Q: The target is a DUF4783 domain-containing protein from Bacteroidota: MAGPFEDVVAALKKGDVTALSKQLDKTVEINIGGRSNSYSKAQADIILKDFFEKNQVKSFELIHQGEAGGGSRFGVGKLVTSGGEFRLSFFLQKKGDVLVLNELRFESK

The starting nanobody, numbered sequentially rather than by an antibody scheme, is: QLQLVESGGGLVQAGGSMRLSCAASRNIAIYALGWHRQAPGKQRELVAKIVFDTPNYADSVKGRFTISRDNTKNTVYLQMNSLKVEDTAVYYCAAGSWDSDFAYWGQGTQVTVSS

The two are predicted to dock like this:
Amino acid sequence: MAGPFEDVVAALKKGDVTALSKQLDKTVEINIGGRSNSYSKAQADIILKDFFEKNQVKSFELIHQGEAGGGSRFGVGKLVTSGGEFRLSFFLQKKGDVLVLNELRFESK
Amino acid sequence: QLQLVESGGGLVQAGGSMRLSCAASRNIAIYALGWHRQAPGKQRELVAKIVFDTPNYADSVKGRFTISRDNTKNTVYLQMNSLKVEDTAVYYCAAGSWDSDFAYWGQGTQVTVSS
């Protein structure tokens, strides 16, 4: 049975923004190219759809994952897209009994 | 933007021990972290780095220095044992992406080892 972390990885591998957005927290930090902003889930969905429309996913390779304290989990990986290769980092924050995606970082290689 | 602040430096006798700390302004779990040092008139050199859970050390400090990280406190440490006069330098904390050069640097903390 896959959990939220594995669902995020699967969504990233497919570039499936709908699946990715299901994992989002109410408020999400998105960093693209060094510019970081805090967004509502609805705003983040728009931002991510635009990003993946312009950068169609060819592959995603999870390089490392771990715990970041307080039951949080993080992953880092290589995202290869039509617009180039990105270092991708993401965090899932534990809230009660659930993990929610509250941070995504896209750094061009 | 990740900010790094070193602390814990000072004067110590040769053979002694000292622990440096580096506080980060945000979550460090995704970064490679390192300590560099620069003695007067010398080039800055890598002392230790940790990529996720894997540490690496300069030959000159192996067995004496230990790098560690506490992701819950956003802090990286350098435990320095069996200190030598040659370890005298300004020590800098650094961070960067796991497969890249260090991009974020602290201001440094002075370590002086007296005989």
């Amino acid at each position: 049975m896959a959990g939220p972390f594995e669902d995020v990885v699967a969504a990233l591998k497919k570039g499936d923004v709908t699946a990715l957005s299901k994992q989002l927290d109410k408020t999400v930090e998105i960093n693209i190219g060094g510019r970081s902003n805090s967004y509502s889930k609805a705003q983040a969905d728009i931002i991510l759809k635009d990003f993946f429309e312009k950068n169609q996913v060819k592959s995603f390779e999870l390089i490392h994952q771990g715990e970041a304290g307080g039951g949080s989990r993080f992953g880092v990986g290589k995202l290869v897209t039509s617009g180039g290769e990105f270092r991708l980092s993401f965090f899932l924050q534990k809230k009660g009994d659930v993990l929610v995606l509250n941070e995504l970082r896209f750094e061009s290689k | 933007q990740l900010q790094l602040v070193e602390s814990g430096g000072g004067l110590v006798q040769a053979g002694g021990s000292m622990r440096l700390s580096c506080a980060a302004s945000r979550n460090i779990a995704i970064y490679a972290l390192g300590w560099h040092r620069q003695a007067p008139g010398k080039q800055r050199e890598l002392v230790a780095k940790i990529v996720f859970d894997t540490p690496n050390y300069a030959d000159s400090v192996k067995g004496r220095f230990t790098i560690s990280r506490d992701n819950t406190k956003n802090t990286v440490y350098l435990q320095m044992n069996s200190l030598k006069v040659e370890d005298t330098a300004v020590y800098y904390c650094a961070a960067g992406s796991w497969d890249s050069d260090f991009a974020y640097w602290g201001q440094g903390t002075q370590v002086t080892v007296s005989s």

Where do they meet?

A: On the target's beta strands. The binder's CDR1 covers target Phe74, Val76, Ser89 and Phe91, CDR2 meets His64 and Val76, and CDR3 reaches Ile63, Arg87 and Glu107. All structures and mutation effects here are computed predictions, not measurements.

Q: Binder Ala103, in CDR3, has no stable target contact. Tell me what A103S does to predicted affinity.

A: Lowers it. The binder can no longer be placed reliably, which the contacts don't explain.

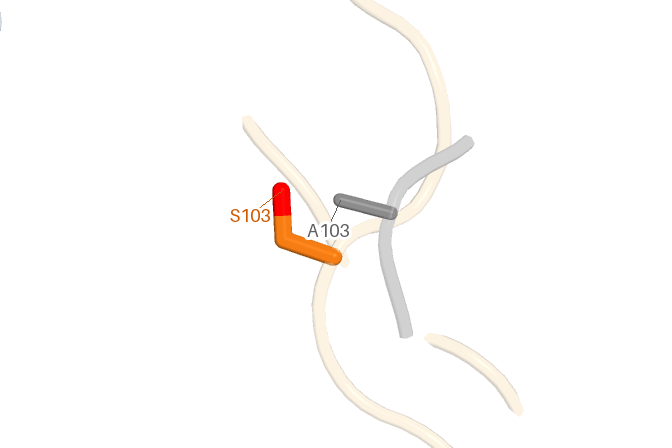
A103S is shown with the old side chain gray and the new orange; target residues, blue in other close-ups, are too distant to appear. Dashes in these pictures mark polar contacts in a single prediction; only those that persist from model to model count as bonds in the text.

Q: Binder Ser100 grazes target Arg87. Is binding diminished in the S100N variant?

A: Yes, it is predicted to be, and the pose becomes uncertain. The larger amide may fit this loop poorly.

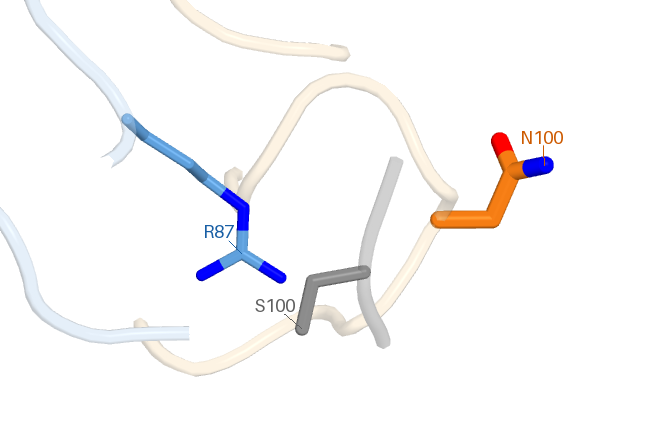
S100N is overlaid on the earlier pose beside target Arg87.

Q: Binder Phe52 rests against target His64 and Val76. Does F52G help or hurt?

A: It hurts predicted binding badly, leaving no dependable pose. Glycine has no side chain, so it probably leaves this largely nonpolar patch uncovered.

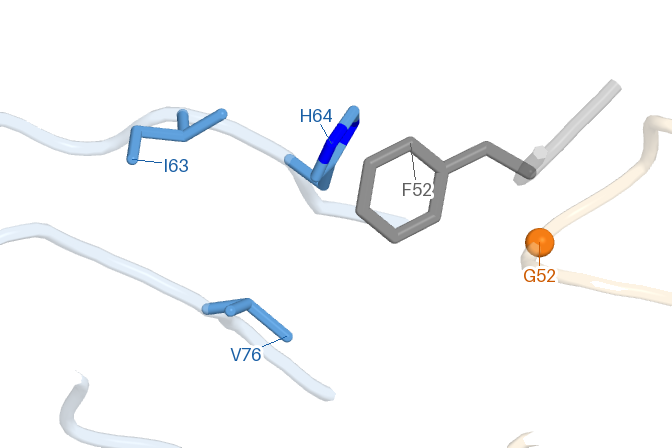
F52G is shown with target Ile63, His64 and Val76.

Q: Binder Ala32 and Ala103 lack stable contacts, while Ser100 brushes target Arg87. With A32G+S100G+A103S, does the binder hold on any differently?

A: Yes, it is predicted to hold on far better, and this becomes the running best. None of the new residues steadily touches the target. However, binder Asn27 gains a hydrogen bond to target Glu103, binder Ala29 meets target Phe91, and binder Ile30 trades target Val76 for Glu103. Binder Arg26 and Ser97 lose their respective links to target Glu29 and Glu107.

The glycines may let the loops settle differently, but no single mutation can take the credit, and A103S alone was unfavorable.

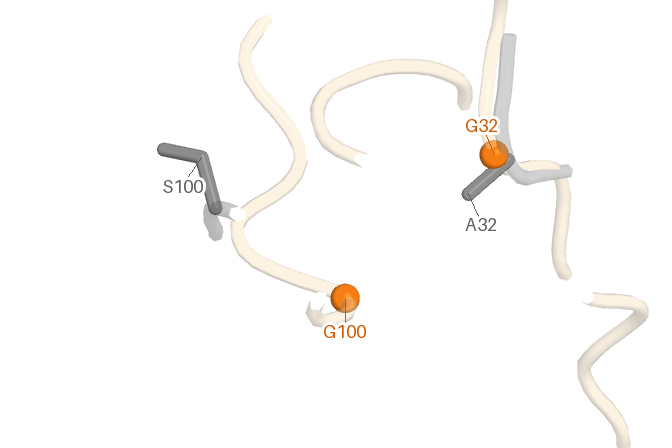
S100G and A32G are shown with the old binder overlaid on the new pose.

Q: Binder Phe52 now touches target Ile63, His64 and Val76. Binder Ser97 skims target Arg105 and Glu107, and binder Tyr104 skims target Asn31, Ser36 and Arg105. What does F52V+S97M+Y104W do to affinity?

A: Lowers it sharply in the prediction, with no clear placement. Losing the ring at 52 is a plausible cause, given F52G, though the two bulkier residues could contribute.

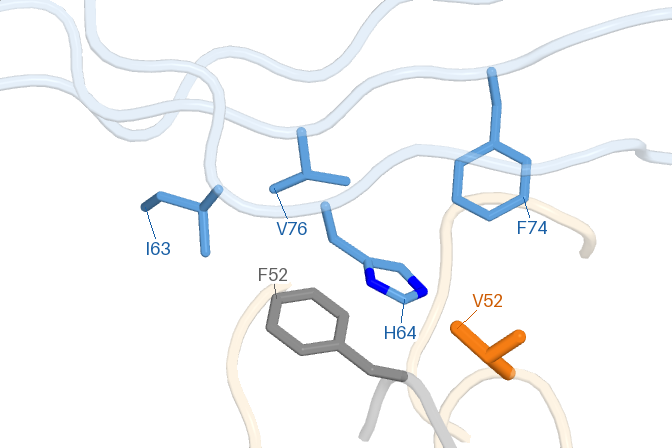
F52V is shown with target Ile63, His64, Phe74 and Val76.

Q: Binder Tyr31 lies against target Glu103 and Arg105, hydrogen bonding to the glutamate. Binder Gly32 has no steady partner, and Ser97 only its glancing ones. Is binding diminished with Y31I+G32A+S97F?

A: Yes, predicted binding falls steeply, and the pose is unresolved. Enlarging two small residues may crowd the loops, but the three effects can't be separated.

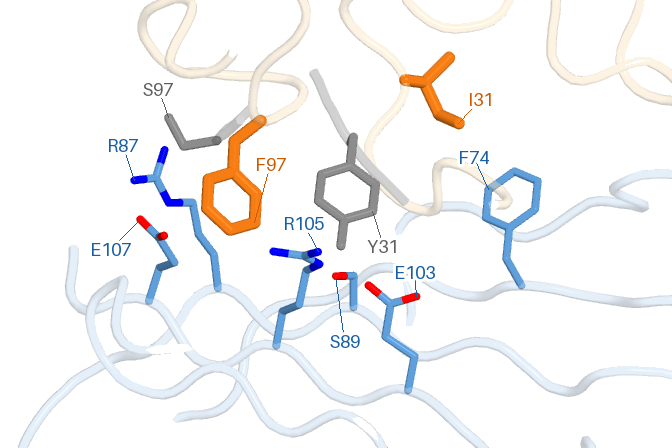
S97F and Y31I appear with target residues including Glu103, Arg105 and Glu107.

Q: Binder Asp101 makes no lasting contact. Does D101E help or hurt?

A: It hurts modelled binding. Glutamate keeps the charge and likewise finds no partner, so the contacts offer no explanation.

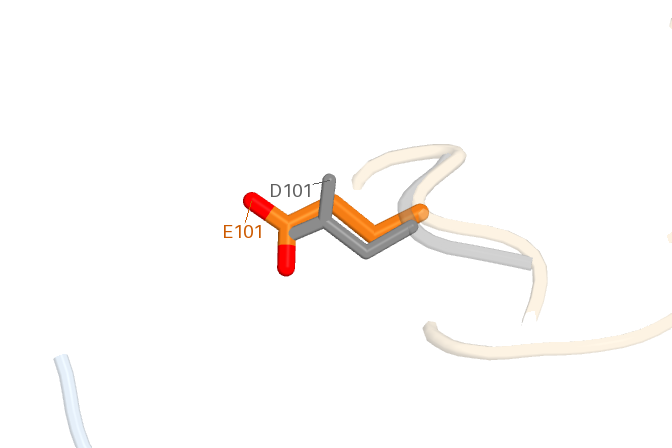
D101E is shown with no target residue nearby.

Q: Binder Asn27 touches target Phe91 and bonds to Glu103. Binder Ile30 nestles among target Phe74, Ser89, Phe90, Phe91, Glu103 and Arg105, while binder Gly96 grazes target Arg105 and Glu107. Does N27P+I30L+G96S change the hold?

A: Yes, the binder is predicted to lose much of it, with no settled pose. Proline removes the amide and restricts the backbone, leucine branches differently, and serine adds bulk. Any of these could matter.

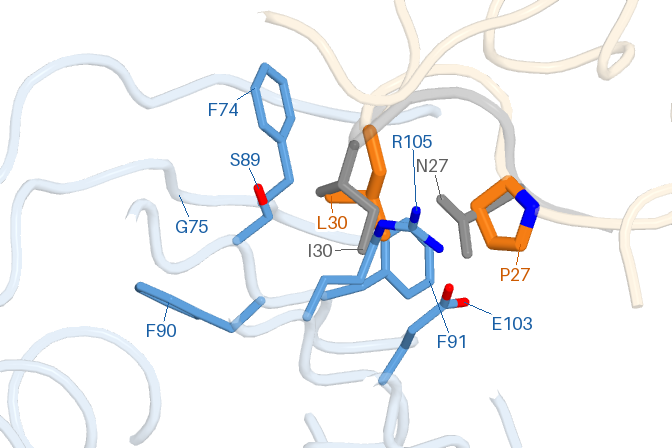
I30L and N27P appear with target residues including Phe74, Phe91 and Glu103.

Q: Back to binder Tyr31, against target Glu103 and Arg105. Tell me what Y31Q does to predicted affinity.

A: Leaves it about unchanged, so the running best keeps tyrosine. Glutamine only brushes those partners. Binder Ile30 swaps packing against target Arg105 for a backbone hydrogen bond, and binder Ser97 bonds to target Glu107, perhaps compensating for the lost ring.

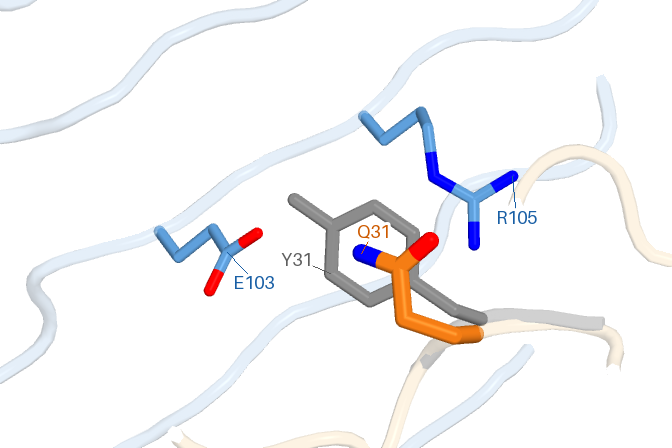
Y31Q is shown with target Glu103 and Arg105.

Q: Binder Asn27 contacts target Phe91 and Glu103. Is binding diminished in the N27F variant?

A: Yes, greatly, as modelled. The ring meets target Phe91 and Gln93 but cannot hydrogen bond to Glu103, and binder Tyr31 stops packing against that glutamate. The polar link seems worth more than added nonpolar surface.

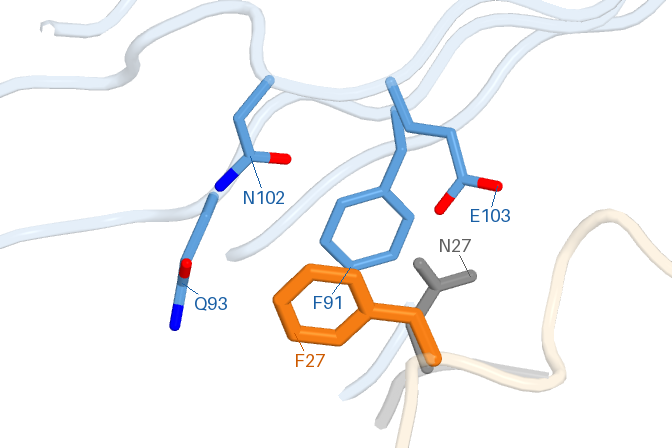
N27F is shown with target Phe91, Gln93, Asn102 and Glu103.

Q: Binder Ile30 sits in the patch around target Phe74 and Phe90. Does I30K help or hurt?

A: It hurts predicted binding severely, and no reliable pose emerges. Burying a long, charged side chain beside aromatic residues and target Arg105 is probably costly.

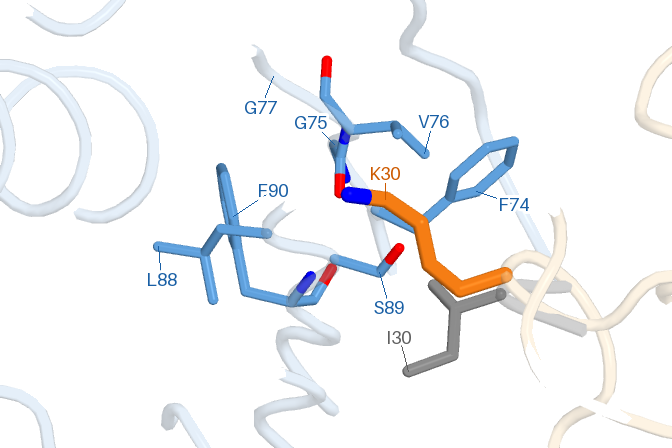
I30K is overlaid on the earlier pose near target residues including Phe74, Val76 and Phe90.

Q: Binder Arg26 now forms a salt bridge with target Glu103, while binder Gly96 and Ser97 skim target Arg105 and Glu107. With R26T+G96L+S97R, is the hold any different?

A: Yes, it is expected to be far weaker, and the placement is uncertain. Threonine cannot keep the salt bridge, and the larger CDR3 residues may crowd the target. This round can't apportion the loss.

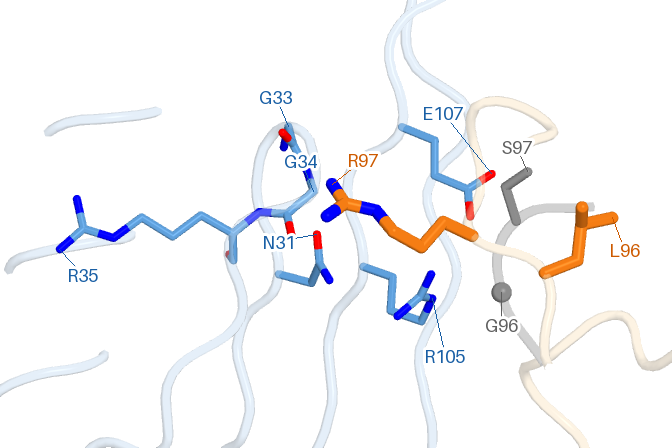
S97R and G96L are overlaid on the earlier pose near target residues including Arg35, Arg105 and Glu107.

Q: Binder Ala29 lies against target Phe74 and Phe91. What does A29I do to affinity?

A: Predicted affinity drops a long way. Isoleucine keeps both partners and adds target Ala68, while binder Phe52 and Trp98 also gain contacts. But binder Asn27 loses its bond to target Glu103, and framework Asn71 and Thr72 leave target Ala68 and Gly69. The extra bulk probably shifts how the binder sits.

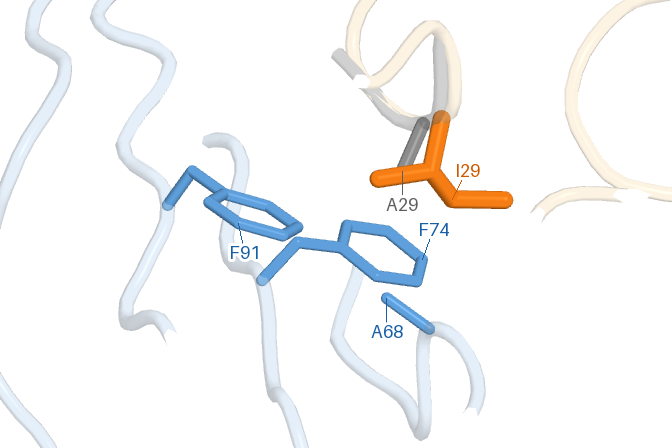
A29I is shown with target Ala68, Phe74 and Phe91.

Q: Binder Pro55, in CDR2, has no consistent target contact. Is binding diminished with P55G?

A: No, predicted binding is enhanced, and P55G joins the running best. Glycine has no steady contact either, but binder Trp98 gains a backbone hydrogen bond to target Glu107, while binder Asn71 leaves target Ala68. Releasing proline's rigid backbone may let the loops adjust.

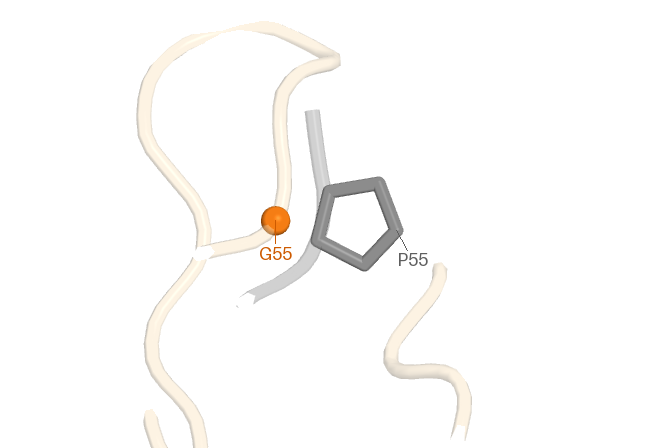
P55G is shown with no target residue nearby.

Q: Binder Asn27 and Ala29 share target Phe91, also touching Glu103 and Phe74 respectively, and binder Phe52 covers the patch around target His64. Does N27M+A29I+F52N help or hurt?

A: It hurts greatly in the prediction, leaving the pose undefined. A29I was already unfavorable alone, and losing the amide at 27 and the ring at 52 may add to that.

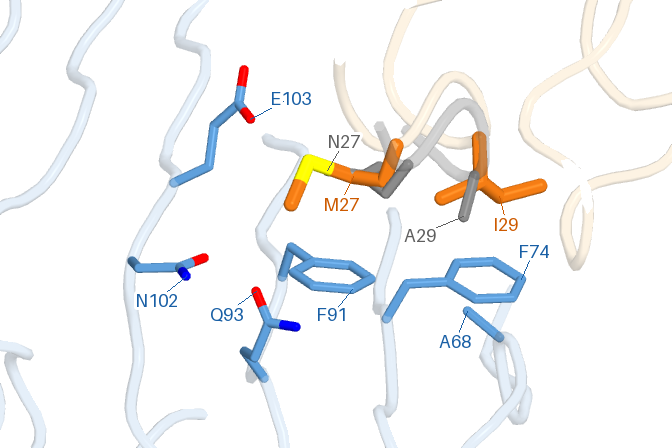
N27M and A29I appear with target residues including Phe74, Phe91 and Glu103.

Q: Binder Ile30 now contacts target Phe74, Ser89, Phe90, Glu103 and Arg105. If we swap in I30T, does the hold change?

A: Yes, the modelled hold is much weaker. Threonine touches target Phe74, Val76 and Ser89 and hydrogen bonds to Arg105. Binder Tyr31 switches its bond from target Glu103 to Arg105, and binder Ala29 loses target Phe91. New hydrogen bonds apparently cannot replace isoleucine's nonpolar fit.

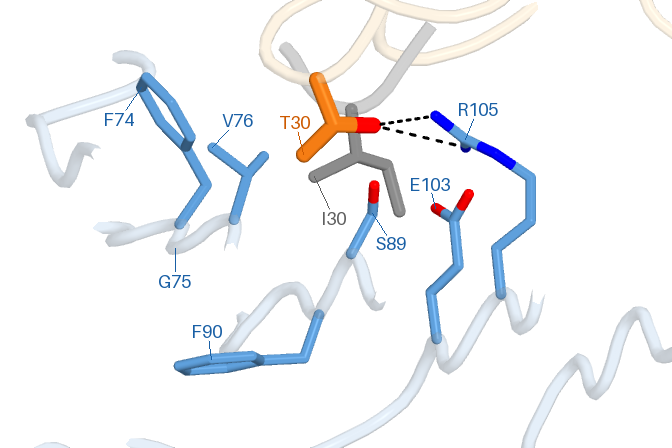
I30T appears with target residues including Phe74, Val76, Ser89 and Arg105.

Q: Binder Phe52 still spans target Ile63, His64 and Val76. Tell me what F52L does to predicted affinity.

A: Lowers it. Leucine retains only His64, and binder Trp98 loses a hydrogen bond to target Ser89. Being nonpolar seems insufficient without the ring's reach.

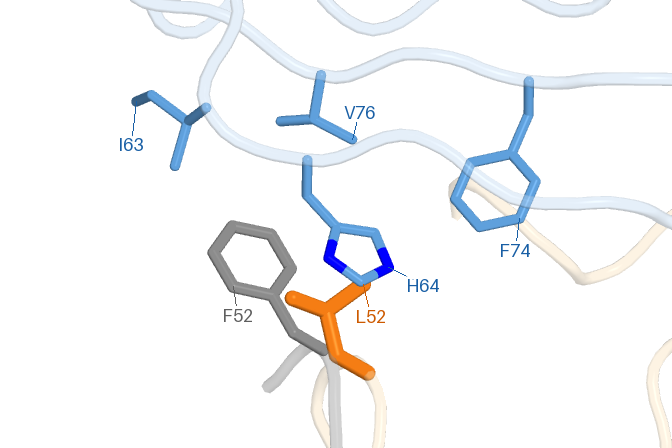
F52L is shown with target Ile63, His64, Phe74 and Val76.

Q: Binder Gly96 lightly touches target Arg105. Is binding diminished in the G96S variant?

A: Yes, predicted binding is far weaker, with no trustworthy pose. The position may lack room for a side chain or need a backbone shape that favors glycine.

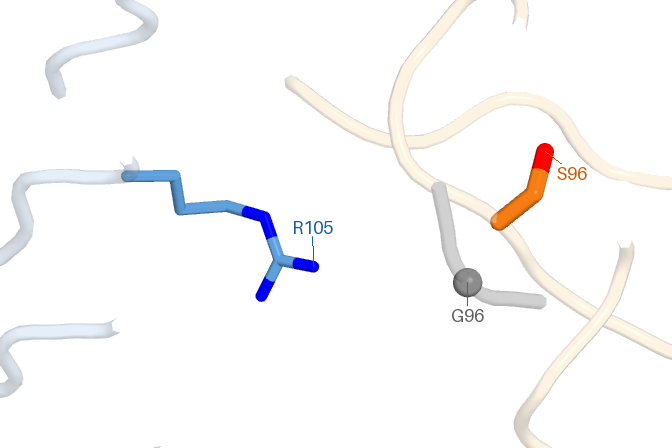
G96S is shown beside target Arg105.

Q: Which design comes out best overall?

A: The one carrying A32G+P55G+S100G+A103S, predicted to bind far better than the start, with a confidently modelled interface: QLQLVESGGGLVQAGGSMRLSCAASRNIAIYGLGWHRQAPGKQRELVAKIVFDTGNYADSVKGRFTISRDNTKNTVYLQMNSLKVEDTAVYYCAAGSWDGDFSYWGQGTQVTVSS

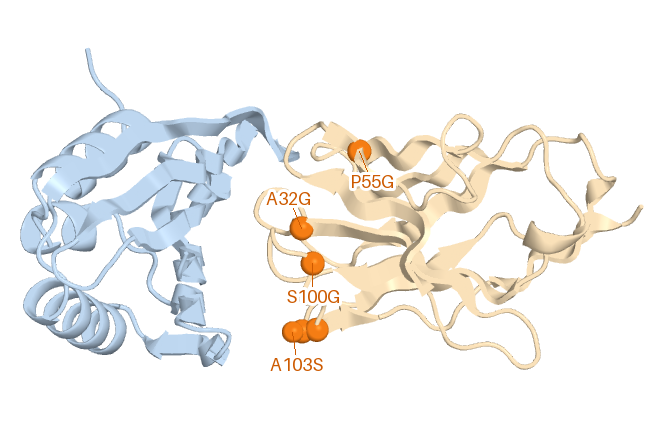
The final complex shows the target in pale blue, the binder in pale orange and the changed side chains as orange spheres.

Q: What does this target want from a binder?

A: The predictions favor closely fitted nonpolar residues with polar links alongside. On the binder, that means isoleucine at 30 and a small alanine at 29 around target Phe74, and phenylalanine at 52 across target Ile63, His64 and Val76. Binder Arg26, Asn27 and Tyr31 engage target Glu103, though glutamine is tolerated at 31. Binder Trp98, never varied, spans target Val76, Arg87, Ser89 and Glu107.

They disfavor bulk at binder positions 27 and 29, polarity or charge at 30, smaller residues at 52, and replacing Gly96. Both predicted gains come from variants that keep the main contact residues and introduce glycine at loop positions with little or no target contact.